Client: What surface does this minibinder cover on its target, a nucleotidyltransferase family protein from Bacteria candidate phyla?

Target: MGPLSFLRSYEATMPNLFEEFRAVVGALTGAHVPYALCGGIAMSIHAHPRATVDIDFLAPPDAVTEIADALVPLGFVRRERAPTRLAEREVVMHQLTKIVPDDPEVLVLDVIEVRPGATARAWETRISAEWEGHPVTVVSRDGLIGLKRLRGSPQDIADITLLEGQA

Starting binder: NIMKIDTKKILKAFFLHQIERFGDAFVENFSGMSDEEILEDLYDMVARNAPSLSEEEKMEVAEDMLKALRKFLEERKAQ

In silico complex, binder last:
Amino acid sequence: MGPLSFLRSYEATMPNLFEEFRAVVGALTGAHVPYALCGGIAMSIHAHPRATVDIDFLAPPDAVTEIADALVPLGFVRRERAPTRLAEREVVMHQLTKIVPDDPEVLVLDVIEVRPGATARAWETRISAEWEGHPVTVVSRDGLIGLKRLRGSPQDIADITLLEGQA
Amino acid sequence: NIMKIDTKKILKAFFLHQIERFGDAFVENFSGMSDEEILEDLYDMVARNAPSLSEEEKMEVAEDMLKALRKFLEERKAQ
Repeated sequence: MGPLSFLRSYEATMPNLFEEFRAVVGALTGAHVPYALCGGIAMSIHAHPRATVDIDFLAPPDAVTEIADALVPLGFVRRERAPTRLAEREVVMHQLTKIVPDDPEVLVLDVIEVRPGATARAWETRISAEWEGHPVTVVSRDGLIGLKRLRGSPQDIADITLLEGQA
Repeated sequence: NIMKIDTKKILKAFFLHQIERFGDAFVENFSGMSDEEILEDLYDMVARNAPSLSEEEKMEVAEDMLKALRKFLEERKAQ
């Protein structure tokens, strides 16, 4: 396989990820499901692009099932509860996954449930945005900082510095 | 005013993931290519995924993607 043929193979994979993201946002918006984009995509929106394959949403507890239902036609399957942050118990995260037929990569979508504390503050301060002519909702810069402080990894602390350095 | 999300940032974010996913294969396949050859293919990829961007914006994204790829290749050589 030559270099040009190899790059075209990556091009096919790359369109799948971007088209999947577009389809997910479109489905949630079209179903009027309350959500806010967070995580790596929100970091890219507020600061600079970062490698991301995960689609992360913040949503009220009642909206989790609505998100899952809206994404069934796109092939997402709700995984059995994903209690990823057991030590904190302040974070409840639900995971949806999609196996793309000709792609070995599993698409992962996480829904962080709004609870008292940092996730509620991020939800309360969420902002309305527009992407490709469509309304979308995203956590504010301050909301994203609060979510990152909750986890507090070395990468999160570096991200906070970048976010705080932007006016 | 409503914030407008920059499609260029989202495209770059997913491309950066592809570099991480296929890193060794990228090193093998791109080491012998000129920047001009790589840029042409990146431009075509951007144009297919985001046809609504201007020609200037498509090139801007492709150039940023090339820069990220070259930085990655340089870092791998330092290992």

Consultant: It covers hydrophobic helical faces around target Phe6, Leu7, Phe18, Phe21 and Ile45, the loop from Pro49 to Val53, and a strand edge around Glu130. Every structure and outcome here comes from computational prediction, with no binding measurements behind it. Each variant carries swaps in the binder and is compared with the incumbent, the best design so far.

Client: What comes of p.Ile10Leu, p.Gln18Thr and p.Asp41Asn?

Consultant: They are predicted to be harmless, but a tie leaves the incumbent in place. Leucine keeps isoleucine's packing against target Phe18 and Phe21 and adds Trp131, while the other swaps loosen contacts with target Met14 and Leu4.

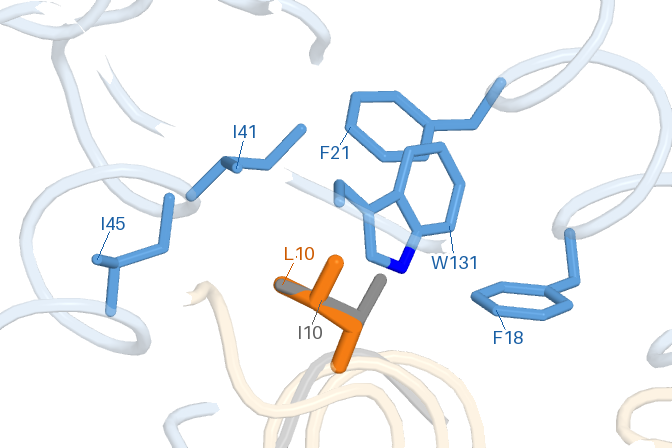
Binder p.Ile10Leu beside target Phe18, Phe21 and Trp131, with the old side chain gray, the new orange and target residues blue. In every panel, a dashed line is a polar contact in that particular model; only those that persist from model to model count as bonds in the text.

Client: And p.Ile5Tyr with p.Arg21Lys?

Consultant: This pair is predicted to be very harmful, leaving no reliable placement for the binder. In the incumbent, binder Ile5 nestles among target Ile45, Ala129, Trp131 and Val136, and binder Arg21 pairs with target Asp103 and Glu105. Tyrosine may be too bulky, but neither swap is isolated.

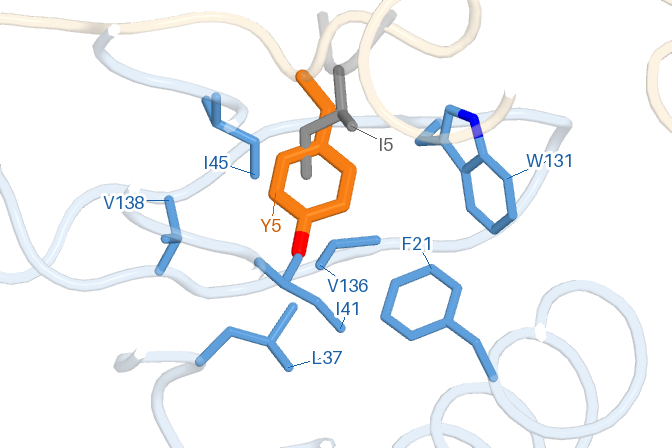
Binder p.Ile5Tyr among target Ile45, Trp131 and Val136.

Client: How about p.Ile2Lys, p.Ile10Trp and p.Leu16Trp?

Consultant: The prediction is very harmful, with no trustworthy pose. The original residues touch target Ala129, the Phe18 and Phe21 pair, and the Pro49 loop, respectively. Tryptophan plausibly overfills position 10, where leucine fits.

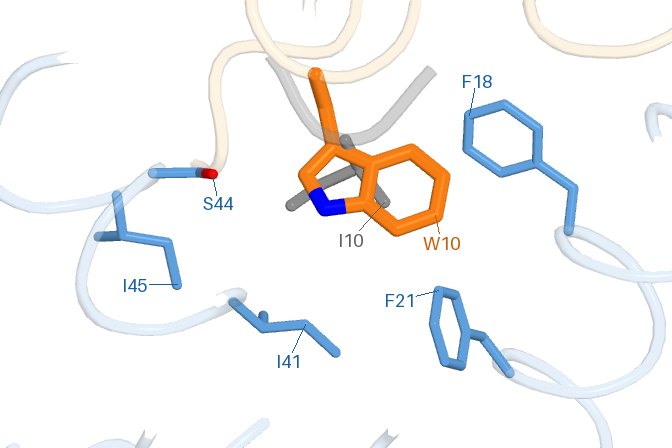
Binder p.Ile10Trp near target Phe18, Phe21 and Ile45.

Client: What about p.Leu11Pro, p.Ala13Leu and p.Leu16Asp?

Consultant: They are predicted to be very harmful, and the complex becomes uncertain. All lie in the binder's first helix. Proline could break it beside target Phe18, leucine could crowd the backbone hydrogen bond to target Thr52, and aspartate puts charge where leucine covered target Pro49.

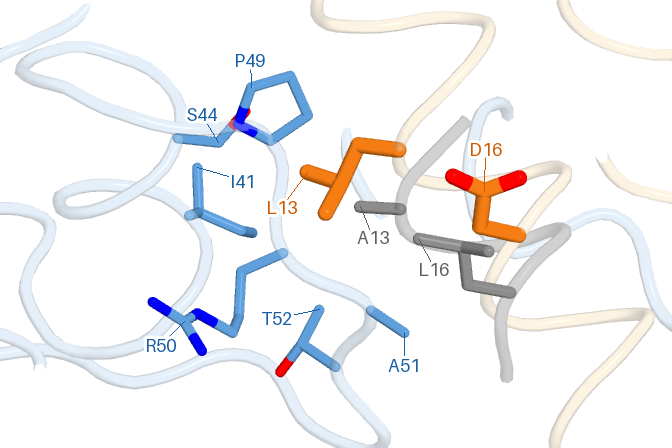
Binder p.Ala13Leu and p.Leu16Asp by target Pro49, Ala51 and Thr52.

Client: And p.Leu11Ile, p.Arg48His and p.Asn49Asp?

Consultant: These are predicted to be harmless, though not carried forward. Isoleucine still meets target Phe18. In the third helix, histidine gives up the salt bridge to target Glu11, while aspartate gains a hydrogen bond to target Asn16 but approaches negatively charged Glu19. Gains and losses may cancel.

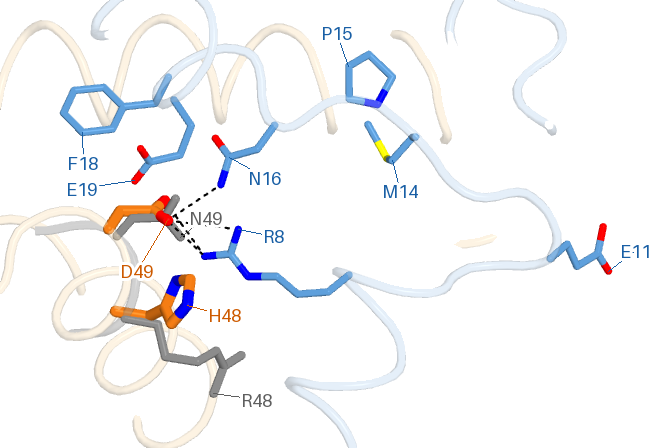
Binder p.Asn49Asp and p.Arg48His near target Glu11, Asn16 and Glu19.

Client: How do p.Thr7Val, p.Lys9Ile and p.Asn49Tyr fare?

Consultant: The variant is predicted to be harmful. Valine loses threonine's hydrogen bond to target Trp131, and isoleucine cannot reproduce lysine's bonds to the target backbone at Ile45 and Ala47. Tyrosine trades target Arg22 for Glu11 and Asn16. New packing apparently fails to repay the lost polar contacts.

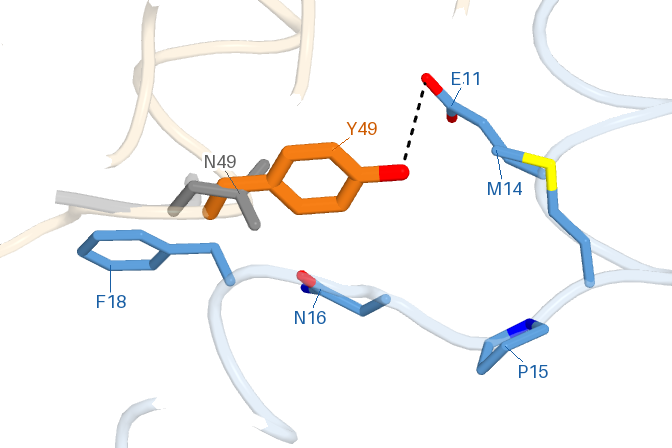
Binder p.Asn49Tyr beside target Glu11 and Asn16.

Client: What of p.Ile5Arg, p.Lys12Tyr and p.Asn49Asp?

Consultant: Together they are predicted to be very harmful, with no dependable binding mode. Binder Asp49 was tolerated earlier, so suspicion falls on arginine's charge entering the hydrophobic site at position 5, though replacing the lysine against target Pro49 may contribute.

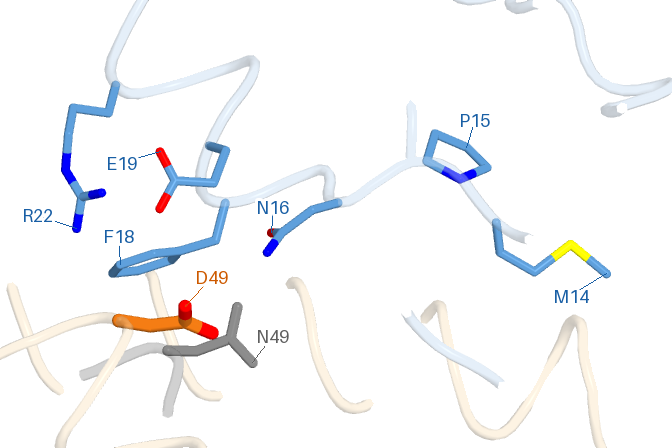
Binder p.Asn49Asp near target Asn16, Glu19 and Arg22.

Client: And p.Lys4Arg with p.Ile10Thr?

Consultant: That pair is predicted to be very harmful. Arginine gains a salt bridge to target Glu130, but threonine leaves target Phe18 and Phe21 for Trp131, and the binder shifts. A small polar side chain probably covers those rings poorly.

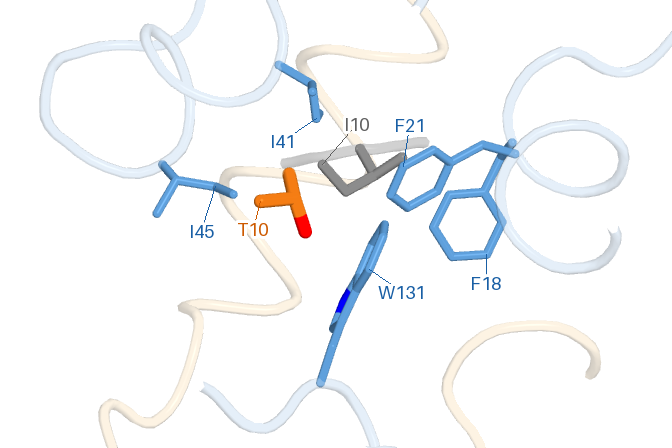
Binder p.Ile10Thr with target Phe18, Phe21 and Trp131.

Client: What happens with p.Lys9Arg, p.Glu20Gln and p.Phe26Leu?

Consultant: They are predicted to be harmless, and the incumbent stays. Arginine preserves lysine's hydrogen bonds to the target backbone, as another long, positive donor might. Position 20 still only grazes target Ala51, and leucine keeps target Phe6 while releasing Tyr10.

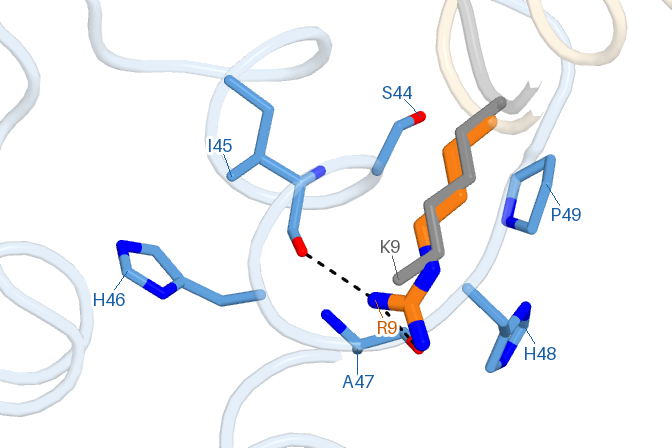
Binder p.Lys9Arg beside target Ile45, Ala47 and Pro49.

Client: How about p.Met3Val, p.Ile5Phe and p.Phe14Met?

Consultant: This set is predicted to be very harmful; the binder cannot be placed with confidence. Binder Met3 and Ile5 normally pair backbones with target Glu130, while binder Phe14 covers target Leu17, Phe18 and Phe21. All the replacements are hydrophobic, suggesting that shape matters too.

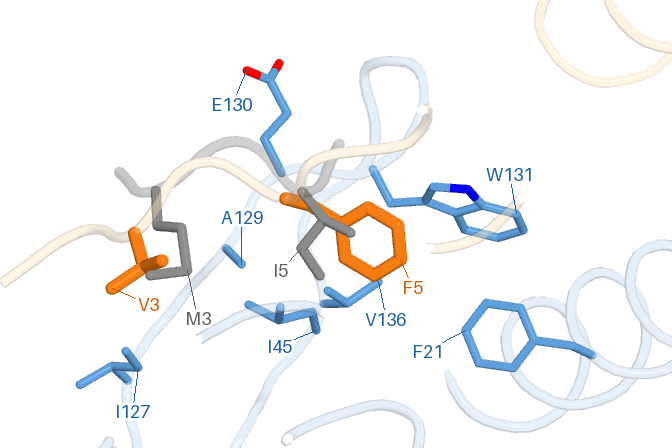
Binder p.Ile5Phe and p.Met3Val near target Ile45, Glu130 and Trp131.

Client: And p.Phe22His with p.Ser52Gln?

Consultant: These loop swaps are predicted to be helpful, and both enter the incumbent. Histidine, aromatic but more polar, retains packing and hydrogen bonding with target Tyr10. The longer glutamine bonds to target Glu132, where serine had no stable partner. Either could account for the gain.

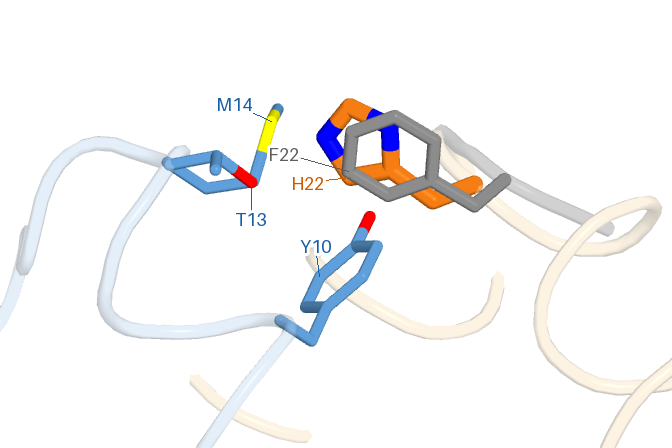
Binder p.Phe22His beside target Tyr10 and Met14.

Client: What do p.Leu16Met, p.Gln18Met and p.Ala25Leu do?

Consultant: They are predicted to be helpful and are all carried forward. Binder Met16 keeps the contacts with target Pro49 through Ala51, binder Met18 settles against target Tyr10, which glutamine only brushed, and binder Leu25 puts a larger side chain on target Phe6. Better hydrophobic coverage is a plausible shared cause.

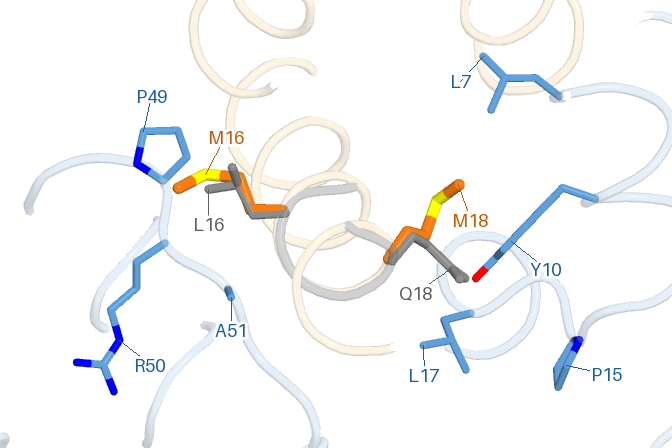
Binder p.Leu16Met and p.Gln18Met with target Tyr10, Pro49 and Ala51.

Client: What about p.Lys9Met, p.Leu11Ala and p.Leu42Phe?

Consultant: The combination is predicted to be very harmful. Methionine cannot donate lysine's hydrogen bonds to the target backbone, alanine offers target Phe18 less surface, and phenylalanine loses leucine's contact with target Leu7. Each may contribute.

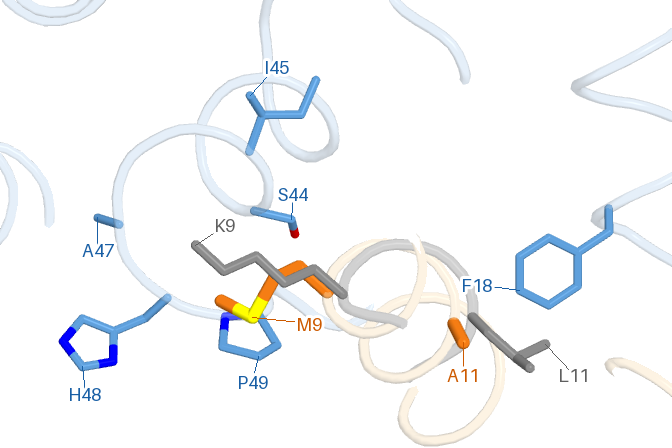
Binder p.Lys9Met and p.Leu11Ala near target Phe18, Ala47 and Pro49.

Client: And p.Leu42Phe with p.Met45Glu and p.Arg48Val?

Consultant: Here the prediction is harmful. Binder positions 42 and 45 both let go of target Leu7, and valine removes the salt bridge to target Glu11, which likely loosens the third helix's hold.

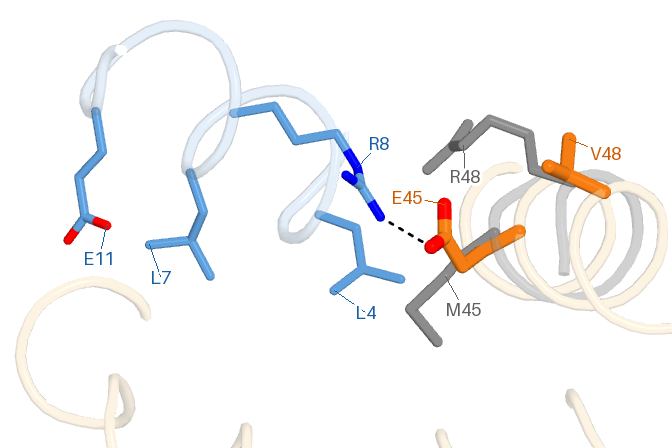
Binder p.Met45Glu and p.Arg48Val by target Leu7, Arg8 and Glu11.

Client: How do p.Lys12His, p.Gly23Pro and p.Met45Tyr fare?

Consultant: This variant is predicted to be helpful and becomes the incumbent. Tyrosine spans target Leu7 and Glu11, where methionine met only Leu7, and histidine stays on target Pro49. Proline has no lasting target contact but might stiffen the start of the second helix. Binder Asp44 also gains a salt bridge to target Arg8, and the credit cannot be divided.

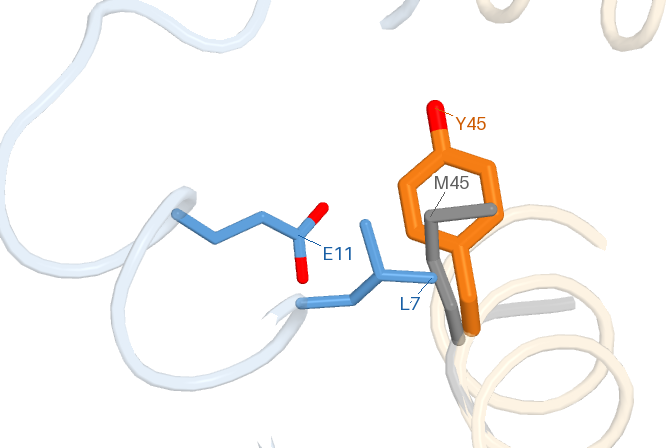
Binder p.Met45Tyr beside target Leu7 and Glu11.

Client: What of p.Ile2Tyr, p.Arg21Leu and p.Leu42Phe?

Consultant: They are predicted to be harmful. Tyrosine exchanges target Ala129 for Glu130, and leucine forfeits the salt bridge to target Glu105. Phenylalanine keeps target Leu7 this time, but binder Phe15 and Phe30 lose it, perhaps through crowding.

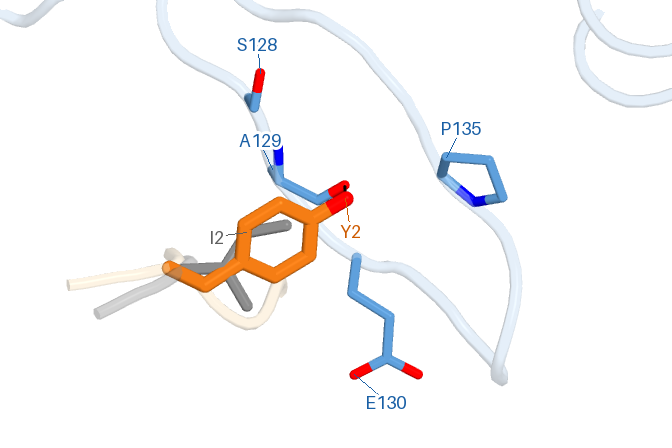
Binder p.Ile2Tyr along target Ser128, Ala129 and Glu130.

Client: And p.Ile5Tyr with p.Tyr45Ser?

Consultant: The pair is predicted to be very harmful. Binder Tyr5 keeps the backbone bond to target Glu130 but loses Ala129, while serine still touches target Leu7 and bonds to Glu11. These modest changes do not fully explain the drop, although it fits the other replacements of binder Ile5.

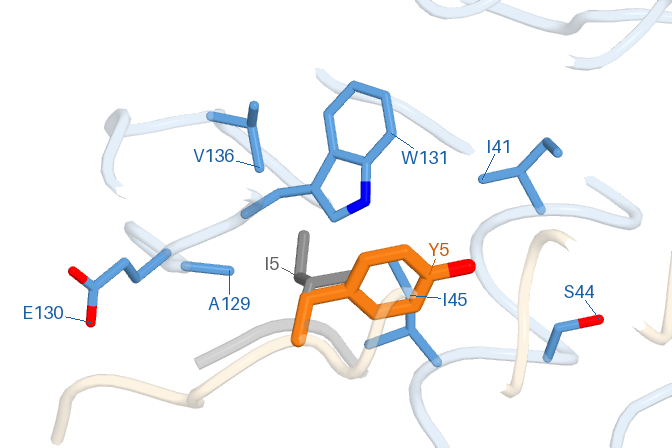
Binder p.Ile5Tyr among target Ile45, Ala129 and Trp131.

Client: How about p.Leu25Val, p.Asp44Gly and p.Arg48Lys?

Consultant: These are predicted to be harmful. Lysine preserves the salt bridge to target Glu11, but the shorter valine no longer reaches target Tyr10. Glycine removes the bridge to target Arg8 and may destabilize its own helix.

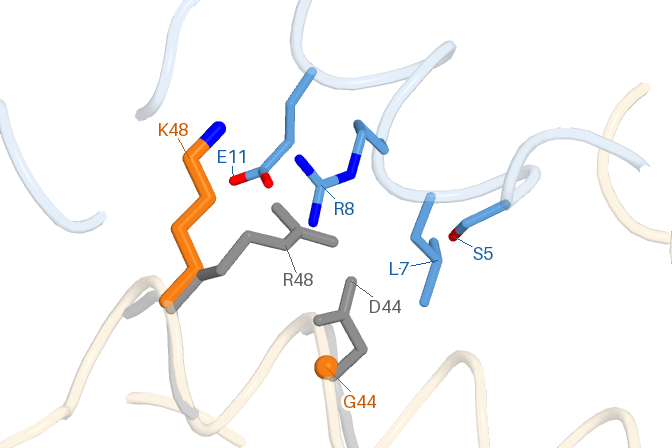
Binder p.Arg48Lys and p.Asp44Gly near target Arg8 and Glu11.

Client: Which design comes out best overall?

Consultant: The incumbent carrying p.Lys12His, p.Leu16Met, p.Gln18Met, p.Phe22His, p.Gly23Pro, p.Ala25Leu, p.Met45Tyr and p.Ser52Gln. It is predicted to be far better than the start, with a confidently modelled interface.

Final binder: NIMKIDTKKILHAFFMHMIERHPDLFVENFSGMSDEEILEDLYDYVARNAPQLSEEEKMEVAEDMLKALRKFLEERKAQ

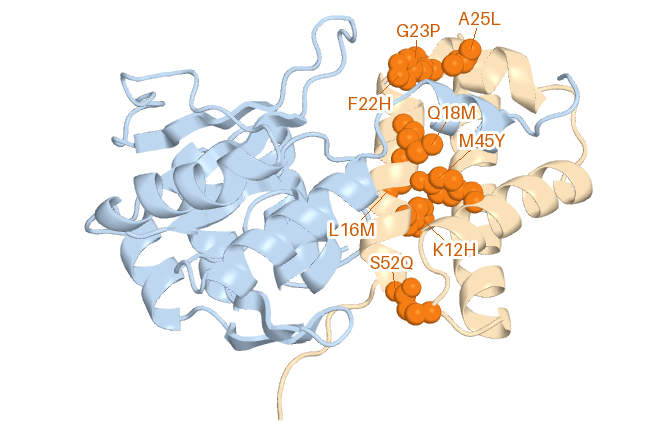
The whole final complex, with the target pale blue, the binder pale orange and side chains differing from the start as orange spheres.

Client: So what does this target want from a binder?

Consultant: The swaps come in groups, so these preferences are inferred. The predictions favor a closely fitted hydrophobic center: binder Met3 and Ile5 along the target's Glu130 strand, with isoleucine or leucine at binder positions 10 and 11, and binder Phe14, on the target's Phe18 patch. They also favor lysine or arginine at binder position 9, bonding to the target backbone.

Around that center, they favor generous packing from binder Met16, Met18, Leu25 and Tyr45, hydrogen bonds from binder His22 and Gln52, and charge pairing of binder Arg21 and Asp44 with target Glu105 and Arg8. In the binder, they disfavor aromatic or positive side chains at 5, very bulky or small polar ones at 10, nonpolar ones at 9, phenylalanine at 42, and proline within the first helix.